# Mutating a minibinder against a Gracilibacillus TetR regulator

The target is a TetR family transcriptional regulator from Gracilibacillus, or possibly one domain of it.

Target sequence: MAARRAVEQELTRQMIIDVAHELFVEEGYQNVSMRKIARSLGYSHGAIYYHFKNKADLLTAMVDQDFAMINNEIDKLDHLNMKNEEKLRQLLLGYIQFGVNHKHHYEVMFMIRDKEVNSHTMESPNKSYYRFSKKVAELTNNQLPVTVIWSVFLMLHGFVAQYCRTDQSYENIRGLAETHVHLILRAINN

Starting binder sequence: MIDPDELLLFSIRAVLEAGEPLSIENMRDMARILEGNAYAHPDLVIEVAEEAIEQAEERDDEESREIIARLRRIKRRAERIRRERRR

Backbone model:
Amino acid sequence: MAARRAVEQELTRQMIIDVAHELFVEEGYQNVSMRKIARSLGYSHGAIYYHFKNKADLLTAMVDQDFAMINNEIDKLDHLNMKNEEKLRQLLLGYIQFGVNHKHHYEVMFMIRDKEVNSHTMESPNKSYYRFSKKVAELTNNQLPVTVIWSVFLMLHGFVAQYCRTDQSYENIRGLAETHVHLILRAINN
Amino acid sequence: MIDPDELLLFSIRAVLEAGEPLSIENMRDMARILEGNAYAHPDLVIEVAEEAIEQAEERDDEESREIIARLRRIKRRAERIRRERRR
């Protein structure tokens, strides 16, 4: 097929990462092979290995990319000309929007319980949470106890975890997300 | 999978580096968390306690001196735990 041939000639790391996300979430890391990923994409086994040395290499790249995306969104707040309360609102809404619109990424980042995944990827989650926590602390002038910052994270995670295995887009749940973030902001402003 | 106790300890590090000094109450809360995690995460508690001590030393009041003493005790306890785990 002409369309399939064009896609096969331009196999990218991103195409492999996207399919791997779906397969790892659905079947678990142990049950997914590089051959299965290649088959799902319609490419040869060797074509996948041109991009990734092995499964662990693919997983590391996948997780690093996911946390780089979140870190970049957090860092963008520094360039906005707005009040800290408004930046905080955008940070919290942005977390929910990212998780709901990048469901497979979110599940790999936070929800898969797999020993090999944890051993390869622990530094990236810790660094991203550090950046999130630091941004919350900065935007609240360091007035929040650490346990409150932790509770804010848990409230956001609980919301995203509820929706990341659904077909809902952020647009479909925007009103619920705005209500959720509003309640969080009221709680910490008191 | 993310270890929630490690994430909580990284929250302390984040708060210490957020630019504004911690209130005395928040420093006590931080010390409580560090003390509770010294056994499970001695290396990380040592690092974070050192960072907390450094920030607390910027103050010059009795409450800060008490917190510094507590943090040093916590750090020394974590160092003993780390040494005892050598095999």
């Amino acid at each position: 097929m002409a369309a399939r041939r064009a896609v096969e000639q331009e196999l990218t790391r991103q195409m492999i990462i996207d399919v791997a996300h779906e397969l790892f979430v659905e079947e678990g890391y142990q049950n997914v092979s590089m051959r299965k990923i290649a088959r799902s994409l319609g490419y040869s086994h060797g074509a996948i290995y041109y991009h990734f040395k092995n499964k662990a290499d693919l997983l590391t790249a996948m997780v690093d990319q996911d946390f780089a995306m979140i870190n970049n969104e957090i860092d963008k707040l520094d360039h906005l000309n707005m009040k800290n309360e408004e930046k905080l609102r955008q940070l919290l809404l942005g977390y929910i929007q990212f998780g709901v619109n990048h469901k497979h990424h979110y599940e790999v980042m936070f929800m898969i319980r797999d020993k090999e995944v944890n051993s390869h990827t622990m530094e990236s989650p810790n660094k991203s949470y550090y950046r999130f926590s630091k941004k919350v602390a900065e935007l609240t002038n360091n007035q929040l106890p650490v346990t409150v910052i932790w509770s804010v994270f848990l409230m956001l995670h609980g919301f995203v975890a509820q929706y990341c295995r659904t077909d809902q887009s952020y647009e479909n749940i925007r009103g619920l997300a705005e209500t959720h973030v509003h309640l969080i902001l009221r709680a910490i402003n008191n | 999978m993310i270890d929630p106790d490690e994430l909580l300890l990284f929250s302390i590090r984040a708060v210490l580096e957020a630019g504004e000094p911690l209130s005395i109450e928040n420093m006590r809360d931080m010390a409580r968390i560090l003390e509770g995690n010294a056994y499970a995460h001695p290396d990380l508690v040592i690092e974070v306690a050192e960072e907390a001590i450094e920030q607390a030393e910027e103050r010059d009041d009795e409450e800060s001196r008490e917190i510094i003493a507590r943090l040093r005790r916590i750090k020394r306890r974590a160092e003993r735990i780390r040494r005892e785990r050598r095999r």

All structures and effects on binding described here are predicted by computation, and none has been measured.

## Asp29 to Trp

Changing the binder's Asp29 to Trp is predicted to be harmful. Asp29 sits in helix 2 and only grazes the target's Pro145, Val146 and Thr147. With Trp there, the model cannot place the binder reliably, so there are no new contacts to read. A large indole may simply not fit where a short carboxylate lies so near the target. The starting design remains the parent sequence.

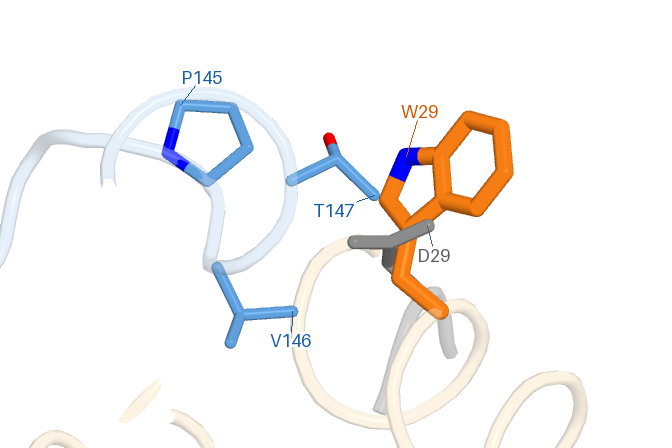
Asp29 to Trp beside the target's Pro145, Val146 and Thr147, with the old side chain gray, the new one orange and target residues blue. Only one of the repeated predictions is pictured each time, with dashes for its possible hydrogen bonds; the text counts only contacts that most of the models share.

## Asp3 to Tyr

The mutant with Tyr in place of Asp3 is disfavored by the calculation. Asp3, in the loop leading into helix 1, just brushes the target's Met122, and the Tyr mutant has no dependable pose. So slight a contact hardly explains the loss. Asp often caps the start of a helix, and losing such a cap might unsettle the binder. Asp3 stays.

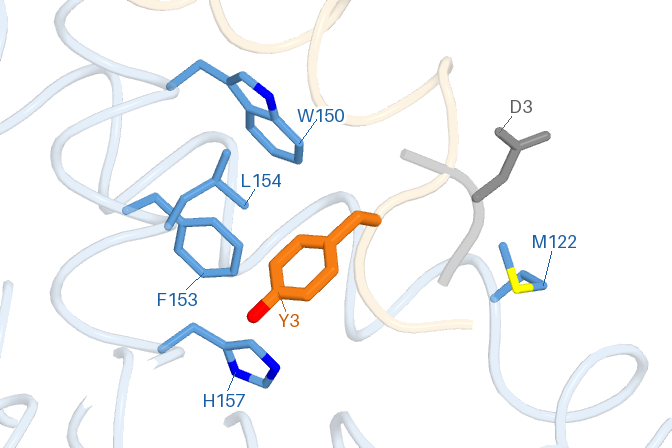
Asp3 to Tyr, overlaid on the parent's pose, with the target's Met122, Trp150, Phe153, Leu154 and His157.

## Glu57 to Ser

Replacing Glu57 with Ser is predicted to boost binding. The position is in helix 3, and neither side chain makes lasting contact with the target, so the interface offers no explanation. Any effect is presumably indirect, perhaps through the loss of one charge from a very acidic stretch of the binder. Ser57 enters the parent sequence.

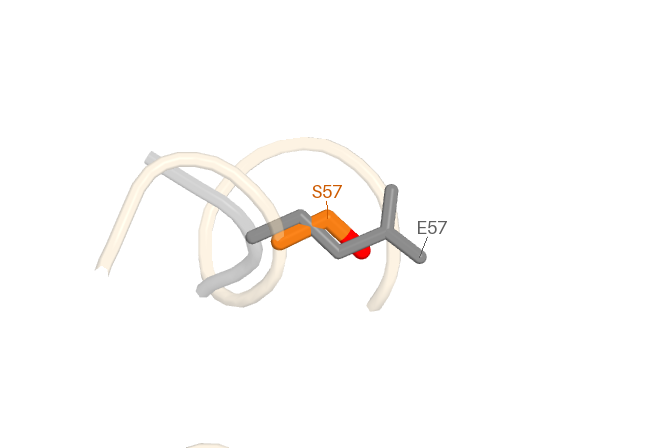
Glu57 to Ser, with no target residue near enough to draw.

## Tyr39 to Asp

Mutating Tyr39 to Asp is predicted to be harmless, though it brings no gain. This helix 2 residue stays clear of the target as either an aromatic ring or a carboxylate, which probably explains why so drastic a swap matters so little. The parent sequence keeps Tyr39.

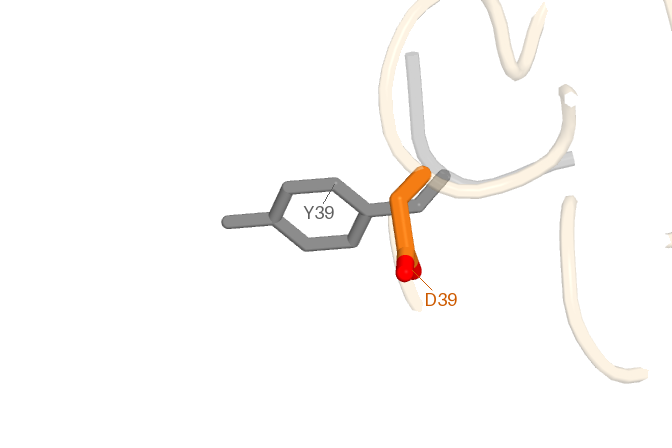
Tyr39 to Asp, at a site with no target residue in range.

## Leu22 to Trp and Arg32 to Gln

With Leu22 changed to Trp and Arg32 to Gln, the binder is much less likely to bind, by the model. Leu22, in the loop between helices 1 and 2, makes glancing contact with the target's Asn142, while Arg32 in helix 2 has no regular partner on the target. The mutant cannot be positioned with any certainty. Trp could crowd the loop, or Gln could remove a stabilizing charge within the binder, and the pair does not let us separate the two. Neither mutation is kept.

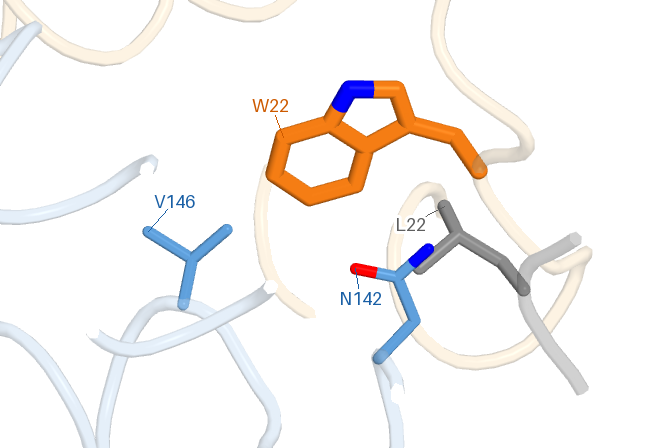
Leu22 to Trp near the target's Asn142 and Val146.

## Val15 to Ile

Turning Val15 into Ile is predicted to diminish binding sharply. Val15 lies late in helix 1, where its side chain rests against the target's Val146 and its backbone hydrogen bonds to Asn142. Ile adds just one carbon, yet the model no longer settles on a binding mode. I would infer that this parent has little spare room around Val146, which the binder's Ile12 and Ile33 also touch. Val15 is retained.

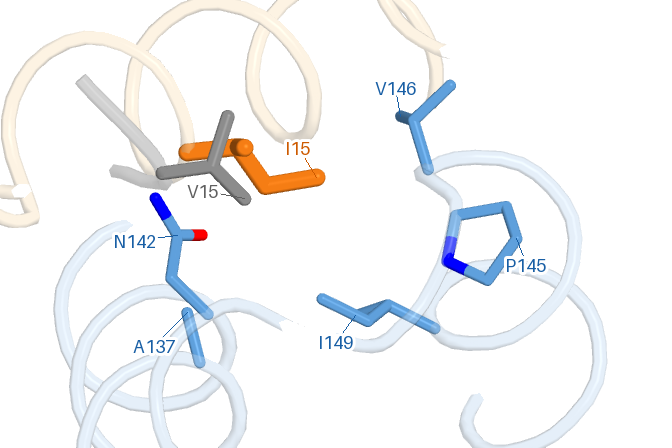
Val15 to Ile among the target's Ala137, Asn142, Pro145, Val146 and Ile149.

## Phe10 to Leu

The Phe10 to Leu mutant is predicted to bind more tightly. Both side chains lie against the target's Asn126 from helix 1, so that contact does not need an aromatic ring. Leu is smaller and a better helix former, and may sit more easily against this polar residue. The contacts themselves show no gain, and the binder's Ser11 even loses its hydrogen bond to the target's Ser133. Leu10 joins Ser57 in the parent sequence.

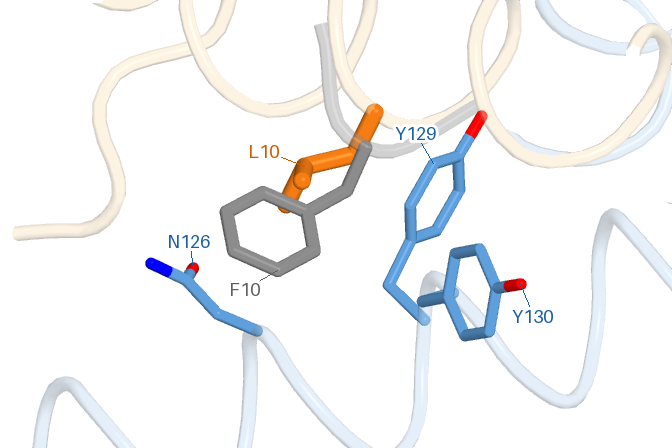
Phe10 to Leu with the target's Asn126, Tyr129 and Tyr130.

## Leu7 to Ile and Ile12 to Tyr

The combination of Leu7 to Ile and Ile12 to Tyr is strongly disfavored by the calculation. In the parent, Leu7 nestles among the target's Asn126, Tyr129, Trp150 and Phe153, and Ile12 meets Val146. The mutant yields no trustworthy complex. Ile branches close to the backbone and may fit the aromatic cluster poorly, while Tyr brings a large ring to the region around Val146. Either or both could be responsible, and both are dropped.

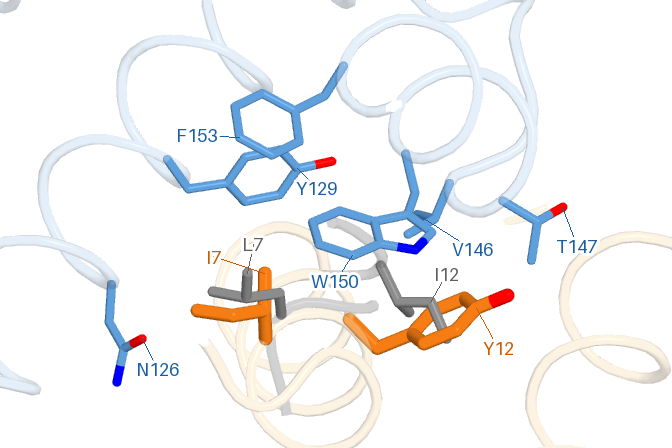
Leu7 to Ile and Ile12 to Tyr facing the target's Asn126, Tyr129, Val146, Thr147, Trp150 and Phe153.

## Glu20 to Asp

Shortening Glu20 to Asp leaves predicted binding about the same. In the loop after helix 1, either residue leans on the target's Asn141 and hydrogen bonds through its backbone to Asn142. The charge is conserved and the bond uses the main chain, so a shorter side chain probably costs little. The parent sequence keeps Glu20.

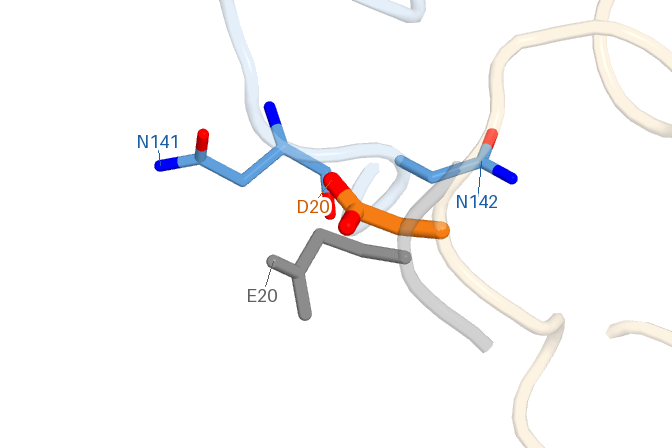
Glu20 to Asp next to the target's Asn141 and Asn142.

## Leu10 to Phe and Glu20 to Arg

Restoring Phe at position 10 while changing Glu20 to Arg is predicted to be very harmful. Phe10 touches the target's Tyr129 as well as Asn126, but Arg20 only skims Asn141 and Asn142, without the backbone hydrogen bond that Glu made.

The changes spread along the interface. The binder's Glu6 loses its hydrogen bond to the target's Asn126, and Ile12 comes away from Val146. Asn26 switches its hydrogen bond from the backbone of the target's Gln143 to that of Val146, and Met1 gains a backbone bond to the target's Ile112. Phe10 has already fared worse than Leu, and the long, positive Arg may add to the penalty, although it is not tested alone. The parent sequence is unchanged.

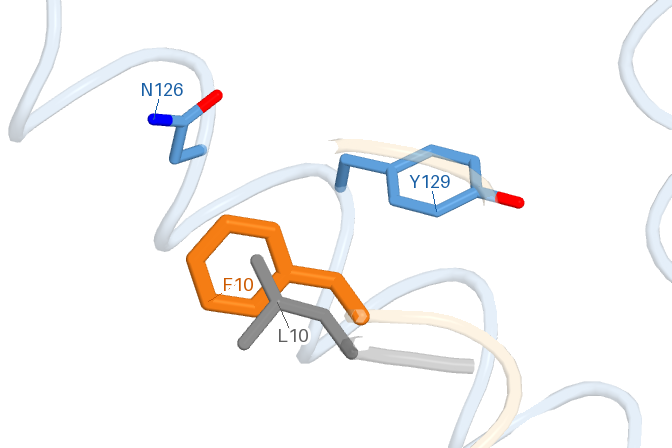
Leu10 to Phe against the target's Asn126 and Tyr129.

## Met1 to Ala and Ile12 to Ala

Trimming both Met1 and Ile12 to Ala is predicted to boost binding greatly. At the N-terminus, Met1 lay against the target's Phe110, whereas Ala1 touches Arg113 and makes a backbone hydrogen bond to Asn118. Ala12 still reaches the target's Val146 with only a methyl group.

Elsewhere, the binder's Ser11 recovers its hydrogen bond to Ser133, and Asp29 gains one to the backbone of Val146. A plausible reading is that less bulk at position 12 lets helices 1 and 2 seat more closely on the target, though this mutant alone cannot divide the credit. Both alanines enter the parent sequence.

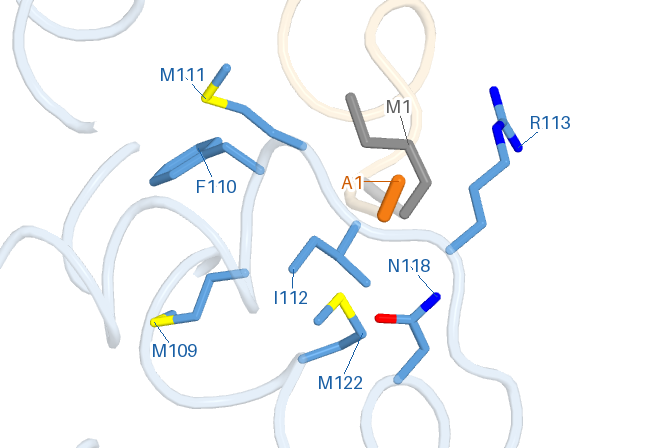
Met1 to Ala near the target's Met109, Phe110, Ile112, Arg113, Asn118 and Met122.

## Leu7 to Met

Substituting Met for Leu7 makes no appreciable difference to predicted binding. Met contacts the target's Tyr129, Trp150 and Phe153 just as Leu does. It is hydrophobic, flexible and unbranched, so it can presumably adapt to the same space among the rings. Leu7 stays in the parent sequence.

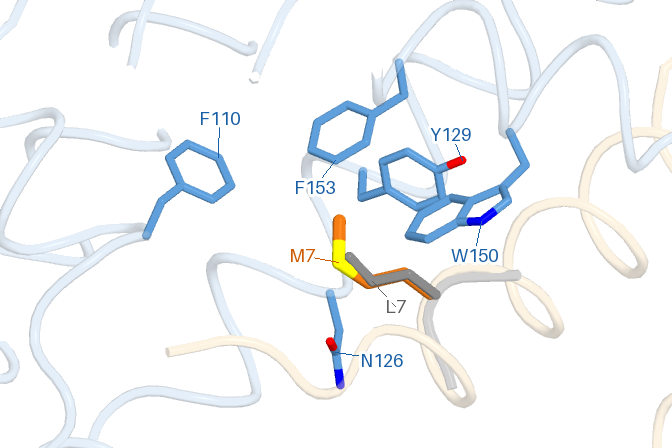
Leu7 to Met amid the target's Phe110, Asn126, Tyr129, Trp150 and Phe153.

## Val15 to Ile with Ala12 in place

In the current parent, Val15 to Ile is predicted to be harmless. Ile15 preserves the backbone hydrogen bond to the target's Asn142 and the contact with Val146, while the binder's Ala12 loses touch with Val146.

The same mutation carried a heavy predicted penalty when position 12 was Ile. Positions 12 and 15 are about a helical turn apart and seem to share a limited space, so shrinking one may make room for the other. That is an inference, since positions 1 and 10 have also changed. With nothing gained, Val15 remains.

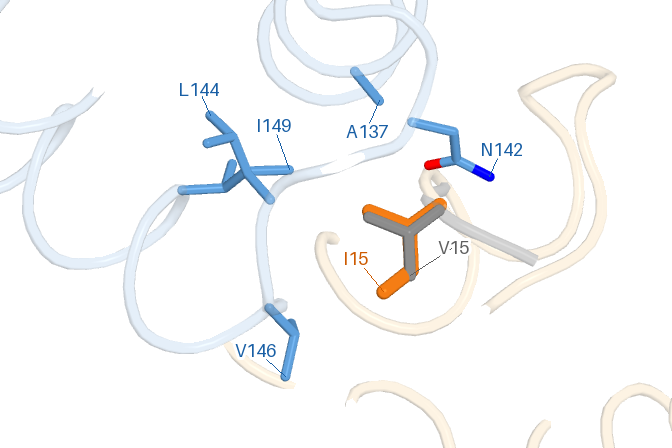
Val15 to Ile with the target's Ala137, Asn142, Leu144, Val146 and Ile149.

## Leu8 to Lys and Ala12 to Gly

The mutant carrying Leu8 to Lys and Ala12 to Gly is about as likely to bind as its parent, by the model. Lys8 takes over Leu's contact with the target's Trp150, plausibly because its methylene chain can lie along the indole. Gly12 has no side chain and only faint contact with Val146, which suggests that little rests on side-chain packing here. Neither mutation is carried forward.

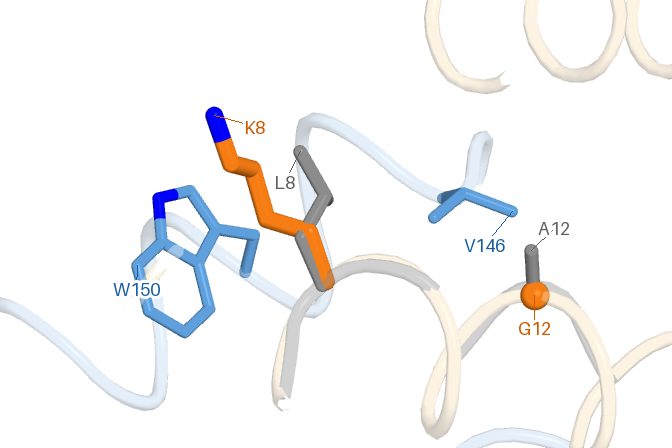
Leu8 to Lys and Ala12 to Gly beside the target's Val146 and Trp150.

## Ala1 to Met and Glu63 to Asp

Returning Ala1 to Met, together with Glu63 to Asp, is predicted to be neutral. Met1 trades the contact with the target's Arg113 for Met109 and Thr121, keeps the backbone hydrogen bond to Asn118 and adds one to the backbone of Ile112. The binder's Ile2 meanwhile loses contact with Met122. Position 63, in helix 4, is away from the target as either Glu or Asp.

Unless Asp63 masks an effect, Met and Ala serve about equally at position 1, which points to Ala12 as the main source of the earlier gain. The parent sequence stays as it is.

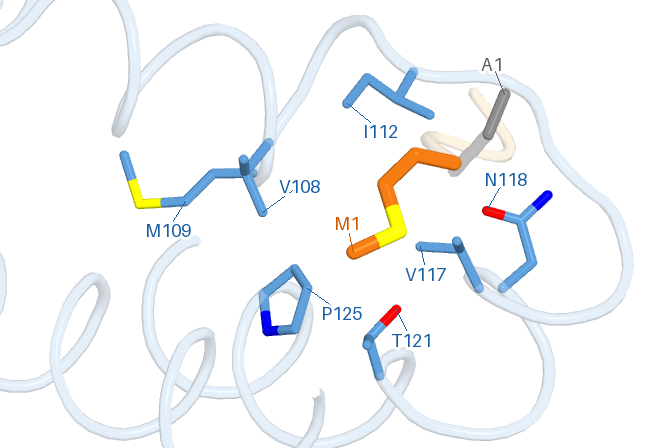
Ala1 to Met near the target's Val108, Met109, Ile112, Val117, Asn118, Thr121 and Pro125.

## Leu7 to Met and Ile67 to Val

Pairing Leu7 to Met with Ile67 to Val is neither favored nor disfavored by the calculation. Met7 again reproduces Leu's contacts with the target's Tyr129, Trp150 and Phe153. In helix 4, neither Ile67 nor Val67 engages the target, and since Met7 alone is neutral, the smaller residue appears to be tolerated too. Neither is adopted.

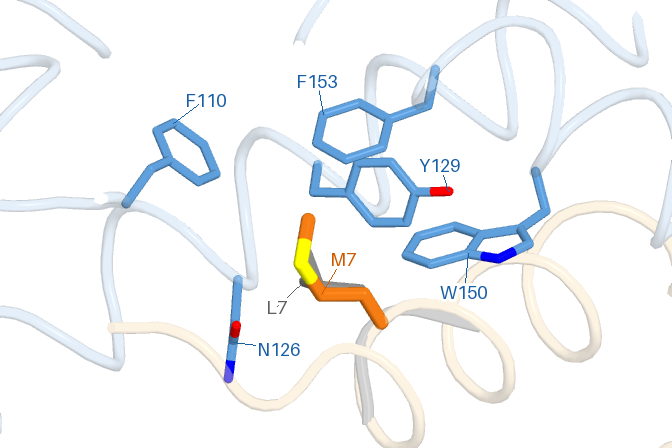
Leu7 to Met alongside the target's Phe110, Asn126, Tyr129, Trp150 and Phe153.

## The resulting design

The best design carries Met1 to Ala, Phe10 to Leu, Ile12 to Ala and Glu57 to Ser. It is predicted to bind much more tightly than the starting binder, and its interface is modelled with confidence.

Final binder sequence: AIDPDELLLLSARAVLEAGEPLSIENMRDMARILEGNAYAHPDLVIEVAEEAIEQASERDDEESREIIARLRRIKRRAERIRRERRR

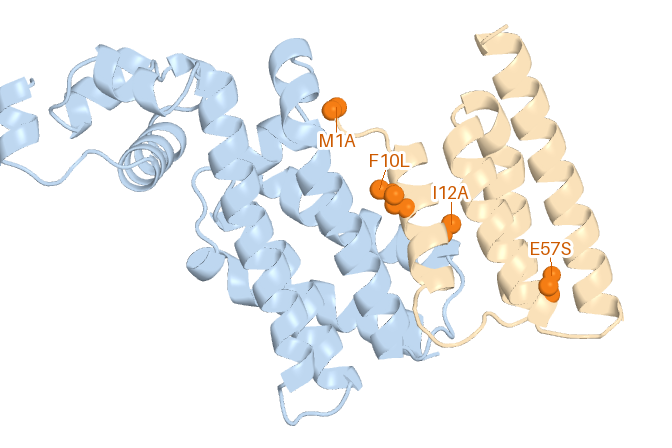
The final complex, with the target pale blue, the binder pale orange and the side chains that differ from the start as orange spheres.

## What the predictions favor against this target

Helix 1 carries most of the modelled interface. The predictions favor Leu or Met at binder position 7, against the target's Tyr129, Trp150 and Phe153, with Pro4 and Leu8 also on Trp150. Lys appears acceptable at 8, and Leu is preferred to Phe at 10. Ahead of the helix, Ile2 lies against Phe110, Met122 and Pro125, while position 1 seems to accept Ala or Met.

Near the target's Val146, the calculation favors small side chains: Ala at 12, or perhaps Gly, and Val at 15, with Ile tolerated in the parent that has Ala12. Ala14 and Ala18 sit against the target helix that bears Tyr130, Ser133, Lys134 and Ala137.

Polar contacts complete the site, although most are not probed by mutation. The binder's Glu6 hydrogen bonds to Asn126, Ser11 to Tyr129 and Ser133, and Glu17 to Tyr130. Position 20 holds its backbone bond to Asn142 as either Glu or Asp. From helix 2, Asn26 bonds to the backbone of Gln143, Asp29 bonds to Thr147 and the backbone of Val146, and Ile33 adds hydrophobic contact with Val146 and Thr147.

The predictions argue against large aromatics in place of Asp3 or Asp29, and against Ile at both 12 and 15. Ile7, Tyr12, Arg20, Trp22 and Gln32 deserve caution, though each is disfavored only as part of a pair. Overall, the model favors compact side chains that let the binder lie close to the target and complete its hydrogen bonds.